Student: The target is Trafficking protein particle complex subunit 2-like protein, from Mucoromycota.

Target sequence: MANINISCIAIIGKQNNPLYIKNFSPSHPDLKYHYIAHTSCDVMEERASMKAQDMYLGVLFSMEDLSVYGYMTNTKIKFITVLTVPDVIIKDLDMKNIFRRIHSAYVNHASNPFYEIDSQKMIKSKKFEQEIDAIGRGRAHEGGNRNSQIAPAP

Starting minibinder: HHLSKEERREKIRRIIERIVKDLRRMFAFLREQGPFSKEERRELAKEMFKLYLEIFGFDFDEDDQKEVRRLARRFFRDLD

The predicted pose of the binder on its target:
Amino acid sequence: MANINISCIAIIGKQNNPLYIKNFSPSHPDLKYHYIAHTSCDVMEERASMKAQDMYLGVLFSMEDLSVYGYMTNTKIKFITVLTVPDVIIKDLDMKNIFRRIHSAYVNHASNPFYEIDSQKMIKSKKFEQEIDAIGRGRAHEGGNRNSQIAPAP
Amino acid sequence: HHLSKEERREKIRRIIERIVKDLRRMFAFLREQGPFSKEERRELAKEMFKLYLEIFGFDFDEDDQKEVRRLARRFFRDLD
Repeated sequence: MANINISCIAIIGKQNNPLYIKNFSPSHPDLKYHYIAHTSCDVMEERASMKAQDMYLGVLFSMEDLSVYGYMTNTKIKFITVLTVPDVIIKDLDMKNIFRRIHSAYVNHASNPFYEIDSQKMIKSKKFEQEIDAIGRGRAHEGGNRNSQIAPAP
Repeated sequence: HHLSKEERREKIRRIIERIVKDLRRMFAFLREQGPFSKEERRELAKEMFKLYLEIFGFDFDEDDQKEVRRLARRFFRDLD
């Protein structure tokens, strides 16, 4: 939705290894988002053990002016989106749309025939980085604000 | 439900072990990304302990918090 203020997008692999972390906020150092992302993995694993079927995990925790949202694929790839919490009410549908765009970017990268299966290396694709940047800056990237792209959460 | 004193100490120990495991993973990753100073490692460790206590230790009493600080000081002493 308009005015969702994304501070960080992180993608963490099946082995809890970082695949990509991008800081969009000048108000917080990169190091802050690294410890947020790694702590989020522990929270997501605990919550997913209680919910067998939902990829979207909702709010994981809040700290300071930040709210941290999680989404875990059936293959245990973890997506983390950190928002700066303003006066705007954040709807589940808006967050699901953001995560579906992130998930789609990851799948497009992972479908490359030269991509090693179960790679533990950081994602270095310019196309992927541009897609994540468009999502994090709230730009209408050809299909921003697409409807019916995300399955409902329970 | 109240945990025994021994059960609470074991819960605290498990939380500390989880923090240390995650810090070592992050140190390894960040060291590969470029220079990663001793001061930056200490700052990361302090913030990680703080964050984990906020998330997993929100119901810790004063004795629990003293035990966490004791174990954290041991970790910082061995951090090199």

All structures and binding effects discussed here are computed, and none is measured.

What does R25L+F29H+L51Y do in the first step?

Tutor: Predicted binding is much weaker, and no reliable complex emerges. In the starting binder, Arg25 lies against the target's Asn16 and His38, Phe29 against its Pro18, His34 and Met122, and Leu51 among its Tyr35, Thr39, Phe61 and Met63. More polar rings may suit those last two greasy sites poorly, but the edits can't be separated. The starting design remains the parent.

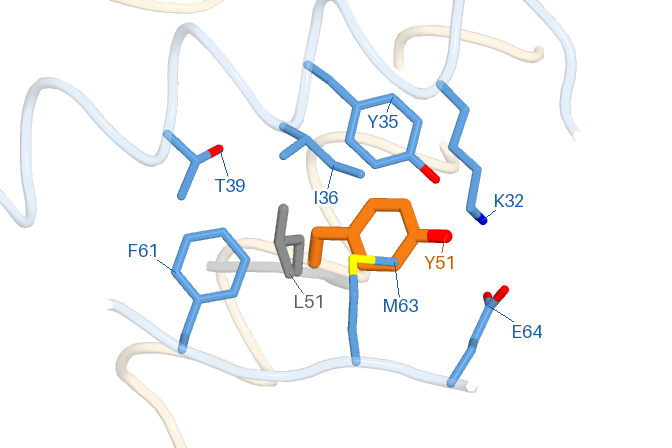
L51Y overlaid on the parent's pose near target Tyr35, Thr39, Phe61 and Met63, with the old side chain gray, the new one orange and target residues blue. Dashes in these pictures mark polar contacts in a single prediction; only those that persist from model to model count as bonds in the text.

Student: What about R18M+L30Y?

Tutor: Computed binding goes up, and this becomes the parent. Both edits lie in the binder's first helix. Met18 rests against target Asp42, as arginine did. Tyr30 keeps leucine's contacts with target Leu31 and His34 and adds a hydrogen bond to that histidine. The bond is a plausible cause, though neither edit is tested alone.

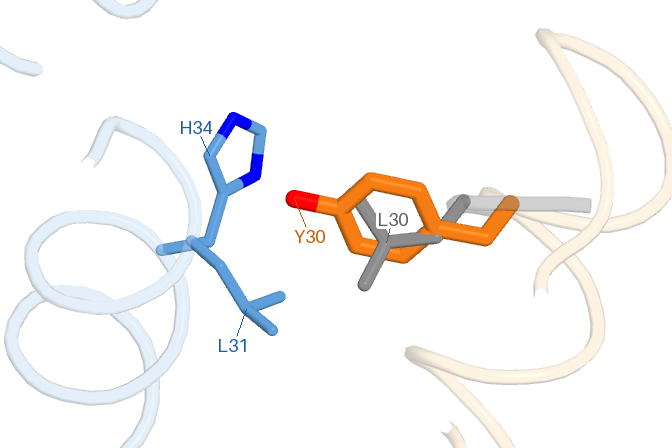
L30Y beside target Leu31 and His34.

Student: And F29V+Y30S?

Tutor: That is a large predicted loss, with no dependable placement of the binder, so the parent stays. Valine and serine are probably too short to cover target Pro18, Leu31, His34 and Met122 as the two rings do.

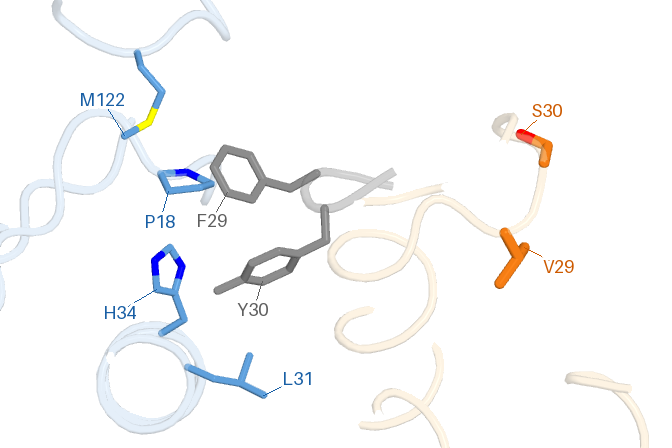
F29V+Y30S overlaid on the parent's pose, with target Pro18, Leu31, His34 and Met122.

Student: How does F29W fare?

Tutor: It is predicted to bind more tightly and is carried forward. Tryptophan keeps target Pro18 and Met122, gives up His34, and hydrogen-bonds to the backbone of Gln120. Its broad ring carries an NH donor that phenylalanine lacks, which may suit this partly polar site. Nearby, binder Tyr30 gains a hydrogen bond to target His38 and binder Phe36 reaches target His34, while binder Arg25 and Met26 draw away from target Asn16 and His34, respectively.

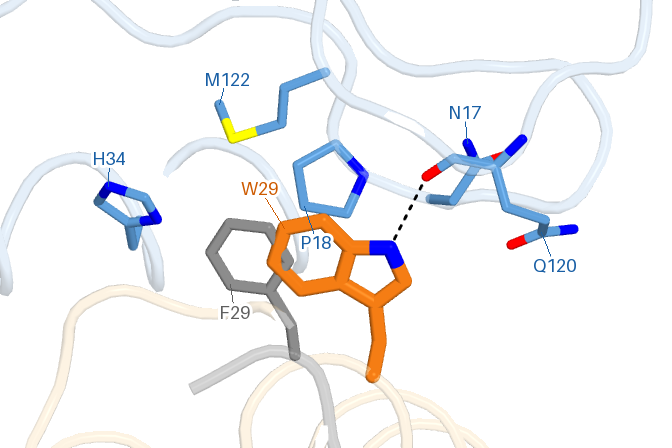
F29W among target Asn17, Pro18, His34, Gln120 and Met122.

Student: What happens with L51A?

Tutor: Computed binding drops sharply, and the pose becomes uncertain. From the binder's second helix, Leu51 fills a pocket between the target's helical Tyr35, Ile36 and Thr39 and its strand residues Phe61 and Met63. Alanine presumably leaves that space empty. As a lone edit, this marks Leu51 as an anchor, and the parent retains it.

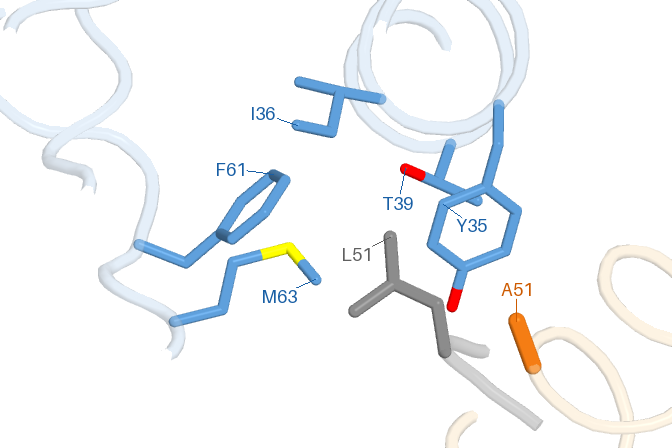
L51A with target Tyr35, Ile36, Thr39, Phe61 and Met63.

Student: And L51A+Y52H?

Tutor: Predicted binding is again far weaker, with no settled complex, and both edits are dropped. The parent's Tyr52 lies against target Thr39 and hydrogen-bonds to Asp42. Since L51A alone causes a large predicted loss, this says little about histidine.

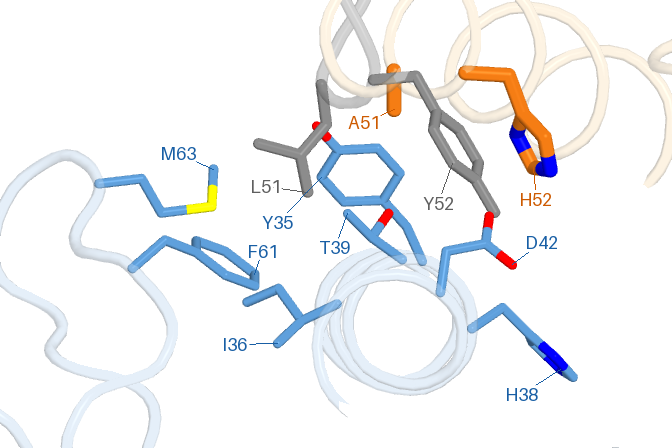
L51A+Y52H near target Tyr35, Thr39, Asp42, Phe61 and Met63.

Student: What does Q33R do?

Tutor: Predicted binding is reduced, so glutamine stays. Binder Gln33 only grazes target Gln120 and Lys121, and arginine finds no lasting partner. Binder Trp29 also loses its backbone hydrogen bond, and Tyr30 slips off target Pro18 and His38. A positive charge near the target's lysine may unsettle these neighbours.

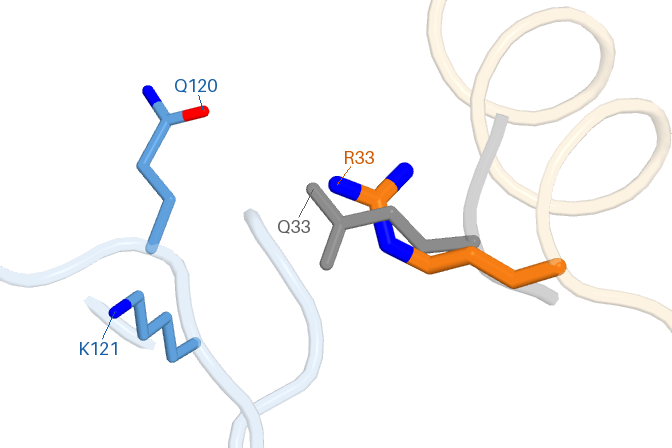
Q33R beside target Gln120 and Lys121.

Student: How about R25Q?

Tutor: Predicted binding is essentially unchanged, and the parent stands. Binder Arg25 now only skims target Gln15 and Asn16. Glutamine hydrogen-bonds to the backbone of Gln15, but an edge bond that competes with water may be worth little.

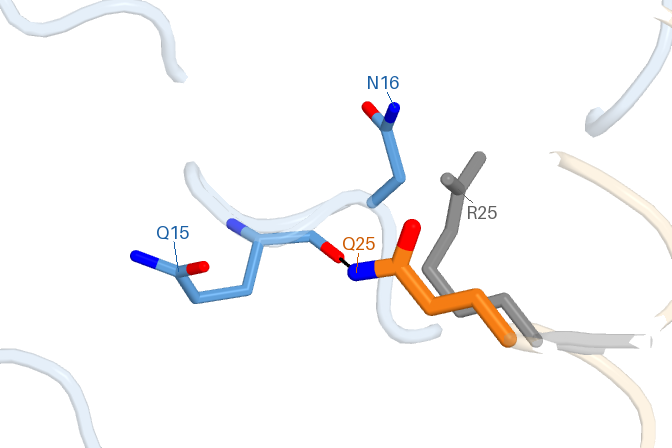
R25Q beside target Gln15 and Asn16.

Student: What comes of R25T+L51H+I55F?

Tutor: The variant is predicted to bind much more weakly and is set aside. Thr25, like arginine, makes only glancing contact. His51 keeps target Tyr35 and Thr39 but loses Ile36, Phe61 and Met63, and Phe55 lacks isoleucine's contacts with target Val43 and Phe61. Binder Tyr52 also loses its bond to target Asp42. New backbone bonds form to target Pro18 and Met122, but the second helix seems to have come loose from its hydrophobic patch.

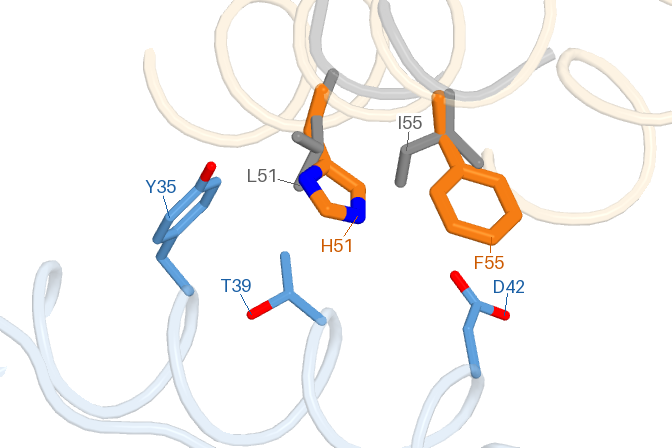
L51H+I55F with the old binder overlaid on the new pose, near target Tyr35, Thr39 and Asp42.

Student: And M18F+Y30R+E47F?

Tutor: Computed binding goes far down, leaving no trustworthy pose, and the parent is kept. Binder Met18 only brushes target Asp42, and Glu47 leans on target Tyr35. Tyr30 is more engaged, touching target Pro18 and hydrogen-bonding to His34 and His38. Replacing its ring with a flexible, charged chain is the likeliest cause, though that edit isn't isolated.

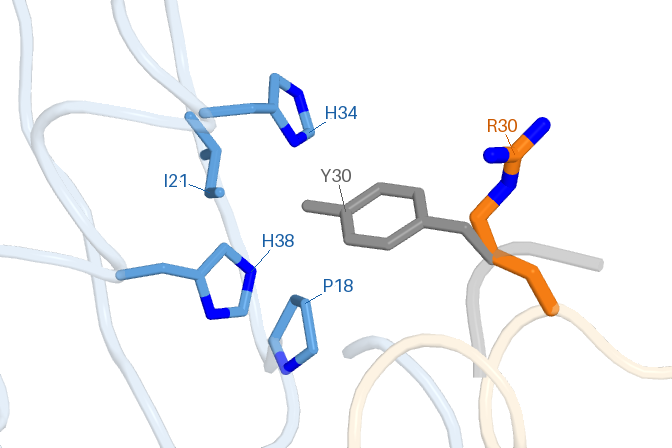
Y30R overlaid on the parent's pose, with target Pro18, Ile21, His34 and His38.

Student: What about L51M?

Tutor: Predicted binding is weaker, so leucine stays. Methionine touches the same target residues, so the contacts don't explain the difference. Perhaps branched leucine fits more snugly and gives up less flexibility.

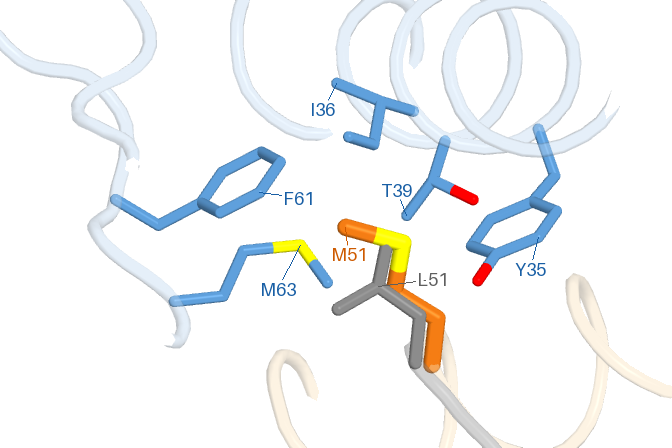
L51M among target Tyr35, Ile36, Thr39, Phe61 and Met63.

Student: How does W29M+L44F turn out?

Tutor: It brings a large predicted loss and isn't kept. Met29 holds target Pro18 but loses Met122 and the bond to Gln120. In the second helix, Phe44 keeps leucine's contacts with target Leu31 and Tyr35 but misses His34. Binder Tyr30 also parts from target His38, and binder Phe36 from target His34. Tryptophan may be supporting this whole cluster, though either edit could be responsible.

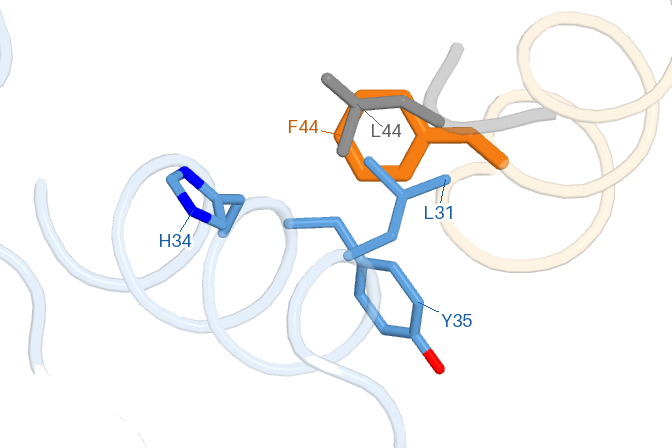
L44F with target Leu31, His34 and Tyr35.

Student: And M26Q+E40I?

Tutor: Predicted binding is greatly reduced, with no well-defined complex, so the parent holds. Binder Met26 rests on target His38, while Glu40 hardly reaches target Leu31. A polar amide may be costly to bury beside that histidine, but the isoleucine's part is unknown.

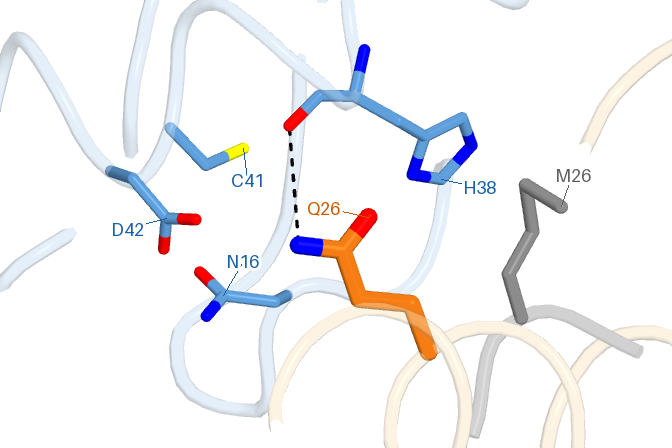
M26Q near target Asn16, His38, Cys41 and Asp42.

Student: What does L44F+Y52H+R77A give?

Tutor: A predicted gain, and a new parent. With Trp29 present, Phe44 covers target Leu31, His34 and Tyr35, as leucine did, and reaches His38 too. A ring may suit this aromatic surface, which suggests W29M drove the earlier predicted loss. His52 preserves tyrosine's contact with target Thr39 and hydrogen bond to Asp42. Position 77, in the binder's third helix, has no stable target contact either way. No single edit can take the credit.

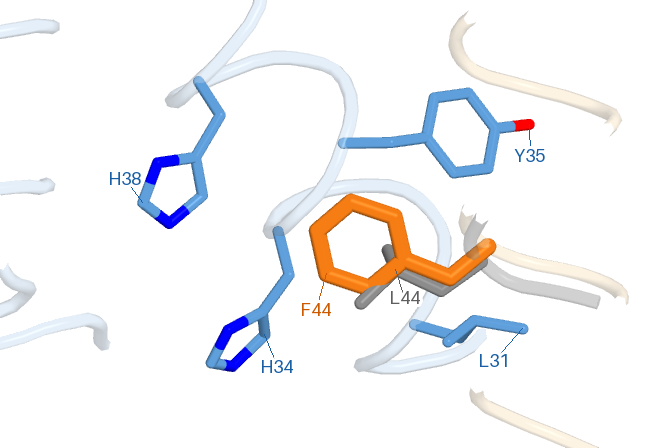
L44F among target Leu31, His34, Tyr35 and His38.

Student: What about D22S+E47G?

Tutor: Predicted binding is improved, and both edits carry forward. Binder Asp22 puts a negative charge close to target Asp42, whereas serine hydrogen-bonds to it. Gly47 gives up most of glutamate's contact with target Tyr35, and binder Phe56 leaves target Asp42. Relief of charge repulsion is the likelier explanation, though the edits come together.

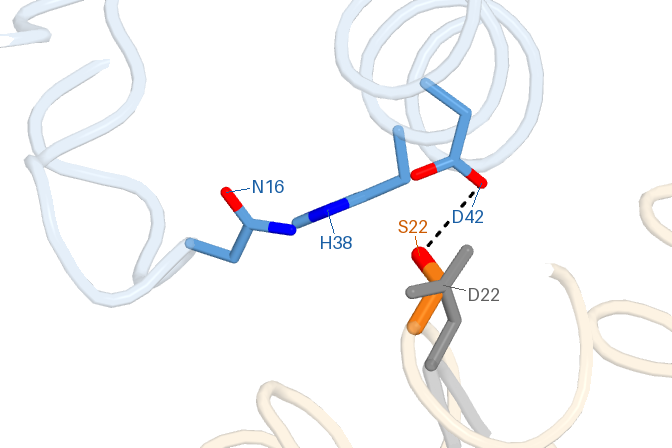
D22S near target Asn16, His38 and Asp42.

Student: And S22N+M26A?

Tutor: Computed binding goes up, making this the parent. Asn22 touches target Asp42 without serine's hydrogen bond, and Ala26 still meets target His38. Binder Arg25 now forms a salt bridge with target Asp42, perhaps because the smaller alanine makes room. Binder Trp29 gains target Asn17 but loses its bond to Gln120, so that bond appears dispensable. Binder Glu40 settles against target Leu31, and binder Met18 leaves target Asp42.

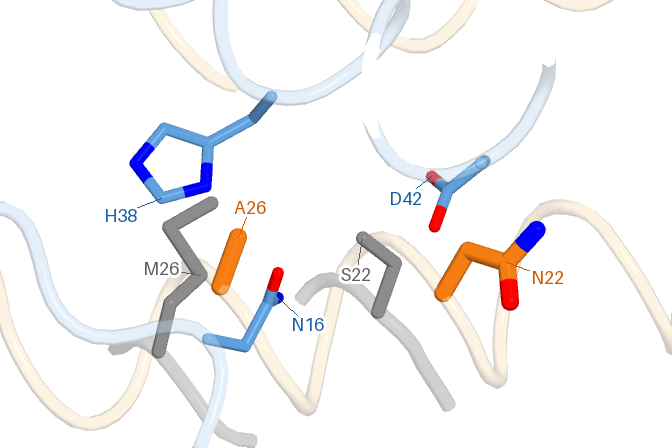
S22N+M26A with target Asn16, His38 and Asp42.

Student: How does F36A+F44M do?

Tutor: Predicted binding is far weaker, and the parent stays. Phe36, in a binder loop, covers target Leu31 and His34, which alanine fails to hold. Met44 touches the same target residues as phenylalanine. Binder Arg25 loses its salt bridges to target Asp42 and Glu45, while binder Asn22 and Trp29 gain backbone bonds to target His38 and Gln120. Those bonds apparently can't replace the lost rings and charge pairs.

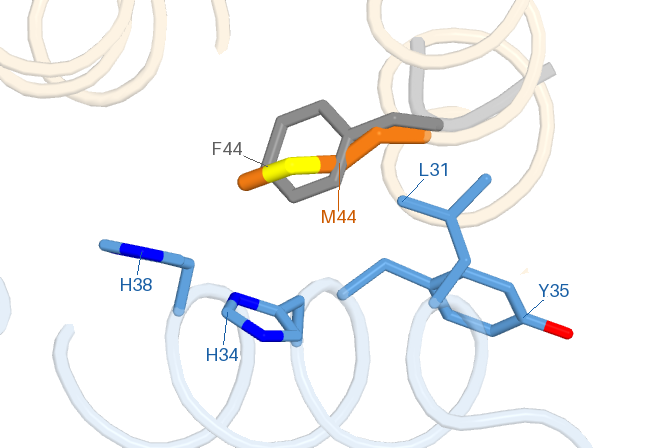
F44M among target Leu31, His34, Tyr35 and His38.

Student: Which design is best overall?

Tutor: The current parent, R18M+D22N+M26A+F29W+L30Y+L44F+E47G+Y52H+R77A relative to the start. It is predicted to bind much more tightly, with a confidently modelled interface.

Final sequence: HHLSKEERREKIRRIIEMIVKNLRRAFAWYREQGPFSKEERREFAKGMFKLHLEIFGFDFDEDDQKEVRRLARRFFADLD

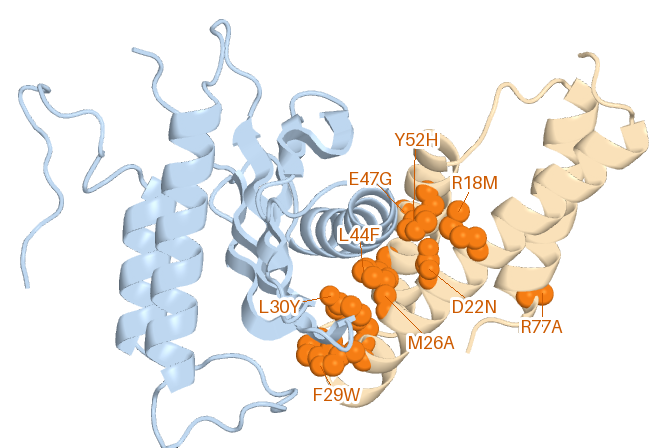
The whole final complex, with the target pale blue, the binder pale orange and side chains that differ from the start as orange spheres.

Student: What does this target want from a binder?

Tutor: The predictions favor leucine at binder position 51, in the pocket by target Tyr35, Phe61 and Met63, with binder Ile55 and Phe56 alongside against target Val43. They also favor an aromatic cluster: binder Trp29 over target Pro18 and Met122, binder Tyr30 hydrogen-bonding to target His34 and His38, and binder Phe36 and Phe44 over target Leu31 and His34. Near the target's acidic Asp42 and Glu45, they favor a neutral polar residue at binder position 22, a hydrogen-bond donor at 52 and arginine at 25, with small alanine at 26.

They argue against alanine or methionine at binder position 51 and arginine at 33. With less certainty, since those edits come in groups, they also discourage polar rings at 51, shrinking the aromatic cluster, and placing an acidic side chain beside target Asp42.